# Designing a minibinder for a Fulvivirga DUF4255 protein

The surface covered by the binder spans a helix, the loop that follows it, a short strand and a second loop on a DUF4255 domain-containing protein from Fulvivirga. The binder has 75 residues and meets this surface mainly through its second and third helices. All structures and outcomes described here come from computation, and none has been measured in an experiment.

Target sequence: MYIEREIYSAIEQRITDNSNWLLTNGAKPVADYQWYNKQYEEQENDLPFTRPAVFLEMSDIAWEHHTAFSRKGILRIALHIVQDLYVDGRRESPQNDDFKIQLDYPYLINELFDSWKGAGTCFKRMVLIGTRTDHDNNNLMAHVFTYSAEVVSKKSNNAPS

Starting binder: SELRKEARKLLKEAKKEYKKAGGKVDLKRFEKIARNFQELLNDPNLSDRGLKNLKEVLKSFIKFAKKQIKKRKKQ

Each variant is compared with the parent sequence, meaning the best design so far. Edits always refer to binder positions.

1. What does L40F + D43Q do to the starting design? Predicted affinity is much lower. In the parent sequence, Leu40 of helix 2 lies against the target's Ser19, Asn20 and Leu23, while Asp43 in the following loop hydrogen-bonds to that same Asn20. The variant cannot be placed reliably. Both side chains grow, so crowding against the target helix is a possible cause.

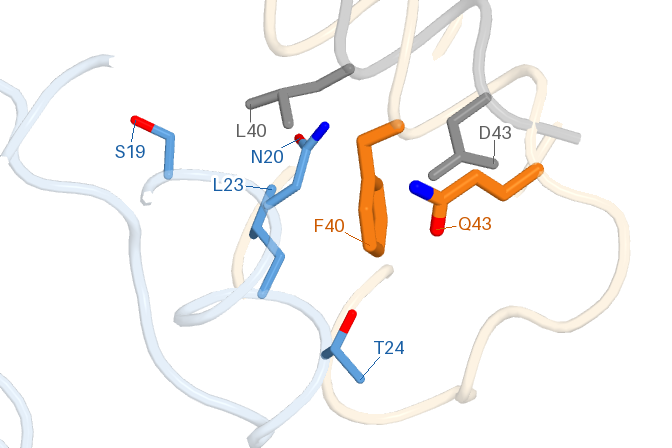
L40F + D43Q near target Ser19, Asn20 and Leu23, with old side chains in gray, new ones in orange and target residues in blue. Only one of the repeated predictions is pictured each time, with dashes for its possible hydrogen bonds; the discussion ignores those that don't recur across predictions.

2. How does L40F + L46E + R49K + K67A fare? It is predicted to weaken binding greatly. The binder shifts, and Phe40 touches target Asn20 and Leu23 but no longer Ser19. Loop position 46 trades nonpolar contact with target Leu23 for a hydrogen bond to Thr24, while Lys49 stays against target Gly26. The salt bridges from binder position 67 to target Asp46 and from binder Lys32 to target Glu12 both disappear. Binder Asp26 also nears Glu12, so poorer charge pairing may contribute.

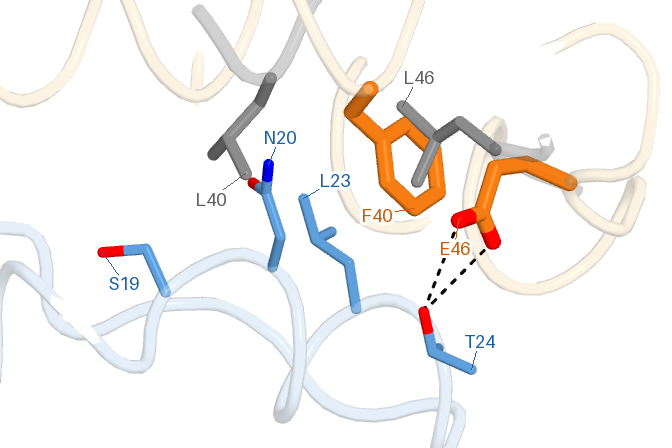
L40F + L46E beside target Ser19, Asn20, Leu23 and Thr24.

3. What follows from K32Y + R49H + E56D + F61Y? The set is predicted to be severely damaging. Tyr32 rests against target Glu12 and Thr16 and hydrogen-bonds to Gln13, but gives up the salt bridge. In helix 3, His49 still meets target Gly26, while the shorter Asp56 loses the bridge to target Lys28. Tyr61 gains a hydrogen bond to the backbone of target Ala31 and leaves Thr50. The new hydrogen bonds apparently do not repay the lost charge pairs.

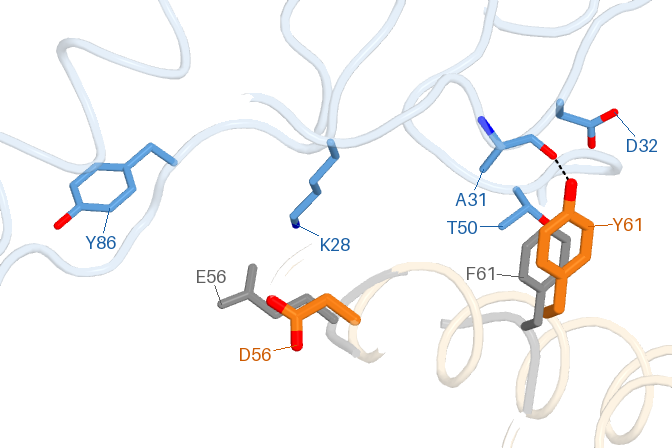
F61Y + E56D with target Lys28, Ala31, Asp32, Thr50 and Tyr86.

4. What is the effect of N36D + K67P? Predicted affinity falls sharply. Asn36 in helix 2 normally touches target Thr16 and hydrogen-bonds to Ser19, and Lys67 pairs with target Asp46. No dependable binding mode emerges for the variant. Aspartate lacks asparagine's hydrogen-bond donor, and proline both removes a charge and tends to break helices, so either edit could be responsible.

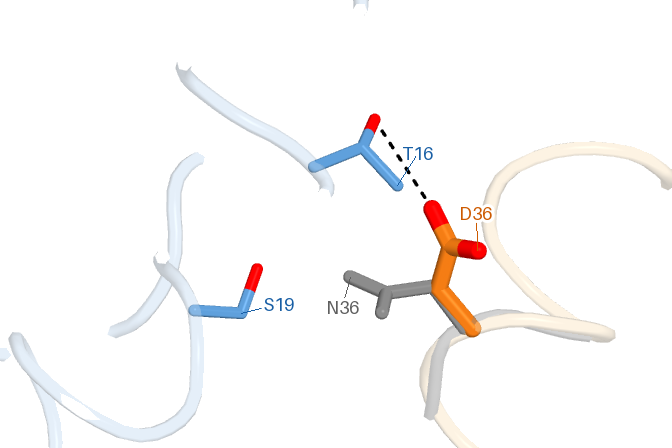
N36D beside target Thr16 and Ser19.

5. How does R29N + L40T compare with the parent sequence? The pair is predicted to weaken binding substantially. Arg29 in helix 2 forms a salt bridge with target Asp32 and leans on Gln34. Asparagine is shorter and neutral, while threonine at 40 brings a hydroxyl to a site that held a hydrocarbon. The variant's placement is uncertain, so these explanations remain inferences.

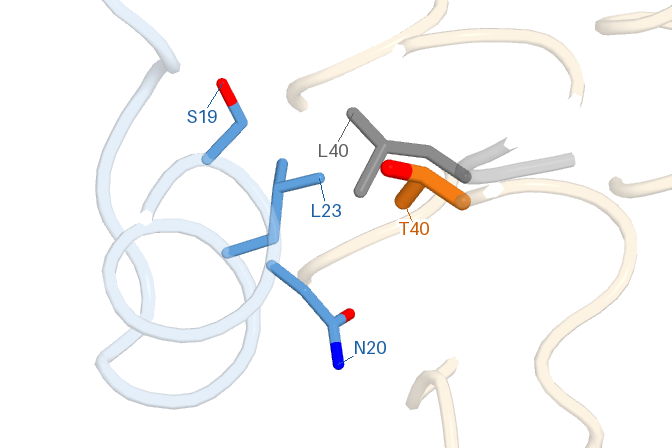
L40T near target Ser19, Asn20 and Leu23.

6. What happens with K32R + I33L + N36S + E56D? Predicted affinity is far lower. Arg32 preserves the bridge to target Glu12, and Leu33, like the isoleucine before it, only grazes the target. Ser36 and Asp56, however, lose their hold on target Thr16, Ser19 and Lys28. The hydrogen bond from binder Asp43 to target Asn20 also goes. Even chemically conservative edits may cost an interaction by shortening a side chain's reach.

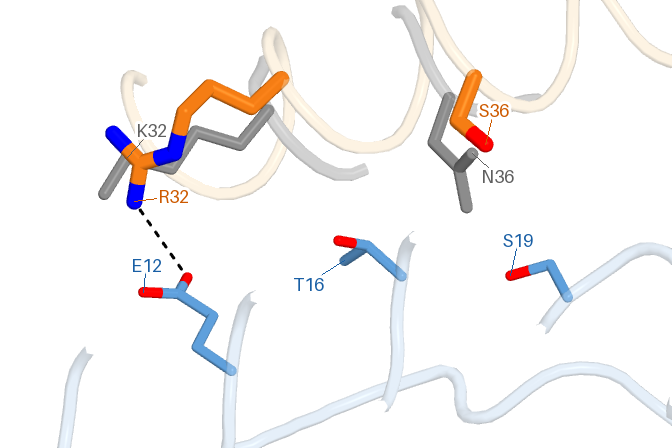
N36S + K32R with target Glu12, Thr16 and Ser19.

7. What comes of N36D + L46F + N53Q + F61I? The combination is predicted to be highly damaging. In the parent sequence, Asn53 of helix 3 hydrogen-bonds to the backbone of target Gly26 and fits against Ala27 and Lys28. A longer glutamine could spoil that geometry. The other edits alter binder residues facing target Ser19, Leu23 and Ala31, and without a trustworthy complex the causes cannot be separated.

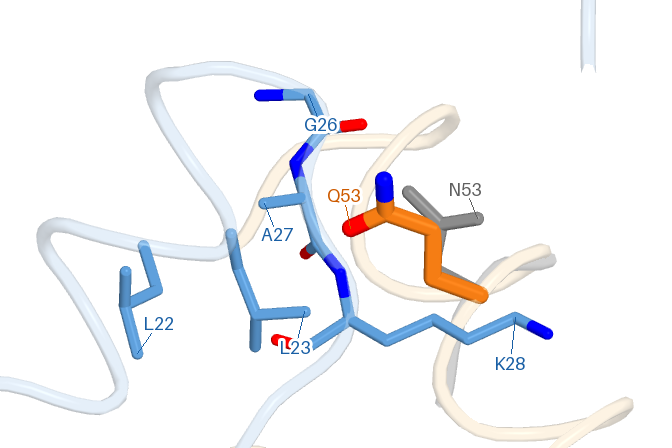
N53Q near target Leu23, Gly26, Ala27 and Lys28, with the variant laid onto the earlier design's pose.

8. How does the binder respond to K32L + L40S + D43S + K67E? Its predicted affinity drops steeply, and no convincing complex forms in the model. Leucine at 32 cannot pair with target Glu12, and glutamate at 67 would bring a like charge toward target Asp46. The serines offer less reach toward target Asn20 and Leu23. Any of these could contribute.

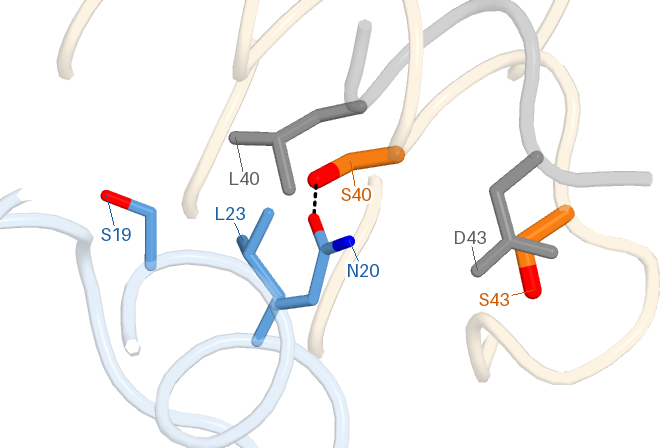
L40S + D43S beside target Ser19, Asn20 and Leu23.

9. What does F37L + L46F + L54I + E56Q bring? A large weakening of binding is predicted. Phe37 in helix 2 sits against target Pro29, a typical pairing of aromatic and proline rings, and binder Leu54 brushes the same proline. The edits remove that aromatic ring, add bulk near target Leu23 and neutralize the partner of target Lys28. The model finds no reliable arrangement that would show which matters most.

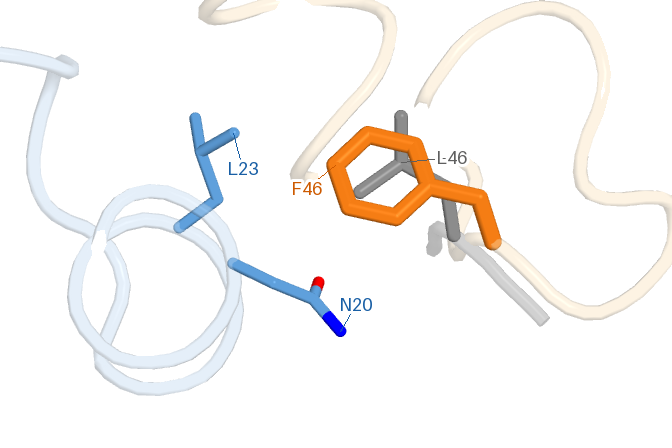
L46F beside target Asn20 and Leu23.

10. Where does K32H + L40T leave the design? Predicted affinity is much lower, with the binder's position unresolved. Histidine is shorter than lysine and mostly neutral, making it a doubtful partner for target Glu12. Threonine again replaces the leucine facing target Asn20 and Leu23, but because it has never come alone, its share is unknown.

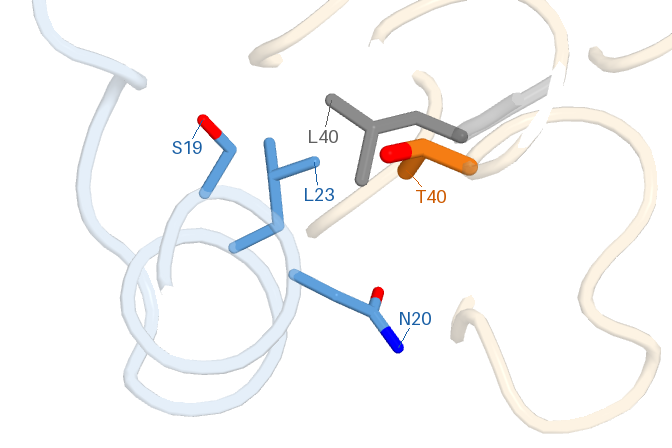
L40T with target Ser19, Asn20 and Leu23.

11. What is the result of F37Y + R49E? The pair is predicted to weaken binding. Tyr37 keeps the contact with target Pro29 and adds a hydrogen bond to the backbone of Val30. Glu49 only skims target Gly26, where arginine lay against it. The loss may come from that contact, the charge reversal or the cost of burying a hydroxyl.

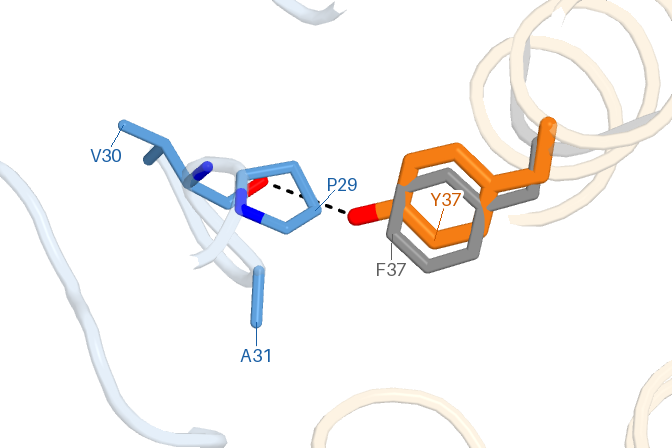
F37Y beside target Pro29, Val30 and Ala31.

12. What does N36F + R49Y + V57T + F61S produce? It is predicted to be very damaging. The binder adopts a different orientation: Phe36 moves from the target helix to target Lys28, Pro29 and Pro52, and Tyr49 leaves target Gly26 for Glu12, Val30, Asp32 and Tyr33. Thr57 and Ser61 end up near target Leu23. Losing the nonpolar Val57 and Phe61, which covered target Pro29, Ala31 and Thr50, may help dislodge helix 3.

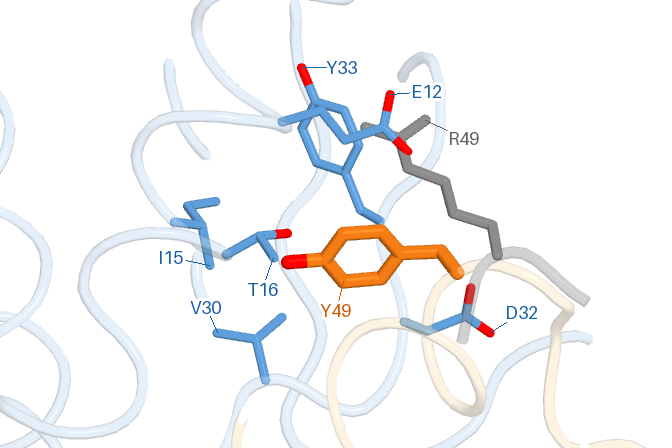
R49Y near target Glu12, Val30, Asp32 and Tyr33, with the old binder laid onto the new pose.

13. How does I33V + G50A perform? Predicted affinity is higher, and this variant becomes the parent sequence. Ala50 in helix 3 now rests against target Leu23, which glycine hardly reached. Binder Leu54 joins that contact as Leu46 withdraws. Val33 in helix 2 remains only lightly engaged, near target Val30 and Ala31. Alanine's methyl group plausibly fills a small gap and steadies the helix, although neither edit is tested alone.

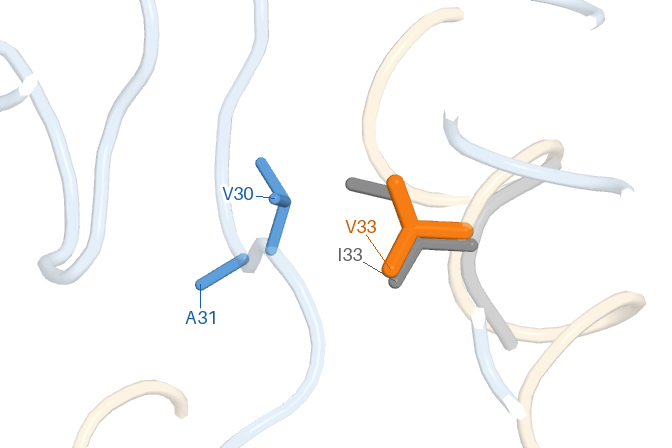
I33V beside target Val30 and Ala31.

14. What changes with L40V + D43N + S60D + K67R? The set is predicted to strengthen binding and is carried forward into the parent sequence. Val40 keeps only target Asn20 of leucine's partners, while Asn43 retains the hydrogen bond to Asn20 and now also nestles against it. Binder Asn36 gains a hydrogen bond to the backbone of target Thr16, so helix 2 may seat better. Arg67 keeps the bridge to target Asp46 but loses a backbone hydrogen bond to Asn45 and approaches the like-charged Arg51. Asp60, replacing a scarcely engaged serine, nears target Asp84, and binder Leu54 and Val57 let go of target Leu23 and Ala31, respectively. These mixed changes do not fully explain the gain.

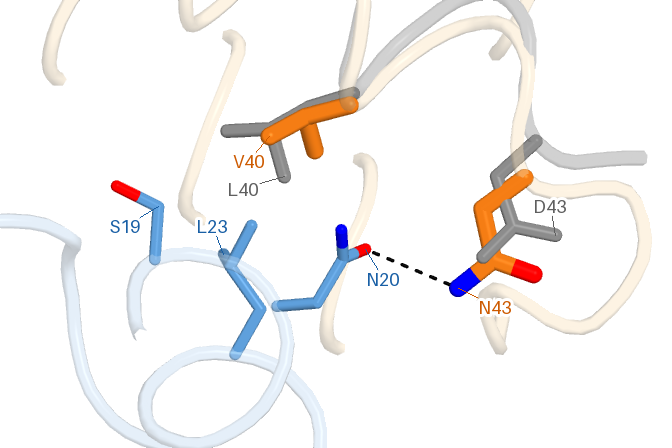
L40V + D43N with target Ser19, Asn20 and Leu23.

15. How does K32Q + V57Y affect this parent sequence? Predicted affinity is far lower, and the model cannot settle on a complex. Glutamine removes the charge facing target Glu12. Val57 in helix 3 fits against target Lys28 and Pro29, where a tyrosine may be too large.

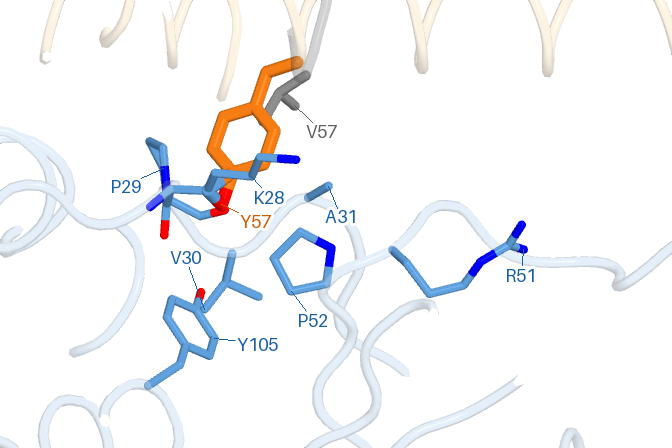
V57Y near target Lys28, Pro29, Ala31 and Pro52.

16. What about K32Q + R49A? These edits are predicted to be damaging. Gln32 makes only glancing contact with target Glu12, Ala49 no longer reaches target Gly26, and binder Asn36 loses its hydrogen bond to the backbone of target Thr16. The decline is smaller than with K32Q + V57Y, suggesting that the tyrosine adds a substantial penalty there.

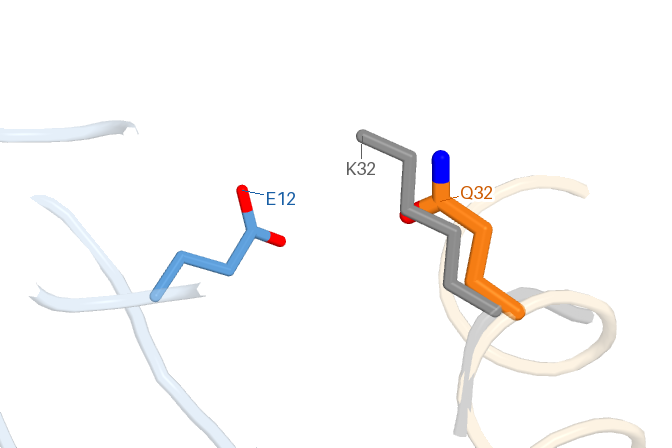
K32Q beside target Glu12.

17. What does E17L + F61Q do? The pair is predicted to be tolerated, with essentially no change, and the parent sequence stays. Position 17 in helix 1 has no lasting contact with the target in either form. Gln61 still touches target Thr50 and replaces the ring's contact with Ala31 by a backbone hydrogen bond, while binder Val57 regains Ala31. Binder Arg67 moves away from target Arg51, and binder Lys71 sits less closely against target Asp46. The gains and losses appear to balance.

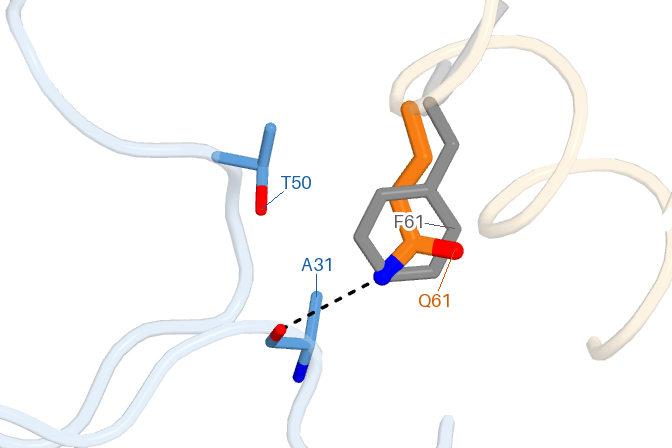
F61Q beside target Ala31 and Thr50.

The best design is variant 14, which carries I33V + L40V + D43N + G50A + S60D + K67R. Its predicted affinity is much higher than that of the starting binder, and its interface is modelled with confidence.

Final binder: SELRKEARKLLKEAKKEYKKAGGKVDLKRFEKVARNFQEVLNNPNLSDRALKNLKEVLKDFIKFAKRQIKKRKKQ

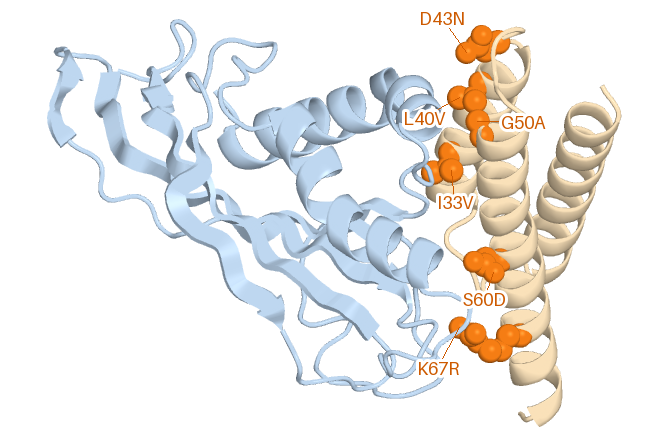
The whole final complex, with the target in pale blue, the binder in pale orange and side chains that differ from the start as orange spheres.

For this target, the predictions favor complementary charges around the rim of the site. Binder Arg29 and Lys32 meet target Asp32 and Glu12, binder Glu56 meets target Lys28, and binder Arg67 and Lys71 meet target Asp46. Along the target helix, they favor short amides at binder positions 36 and 43, a compact nonpolar valine at 40 and an alanine at 50 against target Leu23.

Over the target's loops, the favored binder has Phe37 and Val57 on Pro29, Arg49 and Asn53 at Gly26, and Phe64 across Pro48, Phe49 and Thr50, though Phe64 is never varied. Binder position 61 accepts phenylalanine or glutamine. Asp60 accompanies a gain but sits near a like charge, so its own value is unclear.

The predictions argue against removing the rim charges, shortening binder Glu56, replacing Asn36 or Arg49, adding bulk at 46 or 57, placing an aromatic or hydroxyl-bearing residue at 40, and putting proline in helix 3. Because every variant combines edits, these preferences are inferred from patterns, and no single edit is isolated.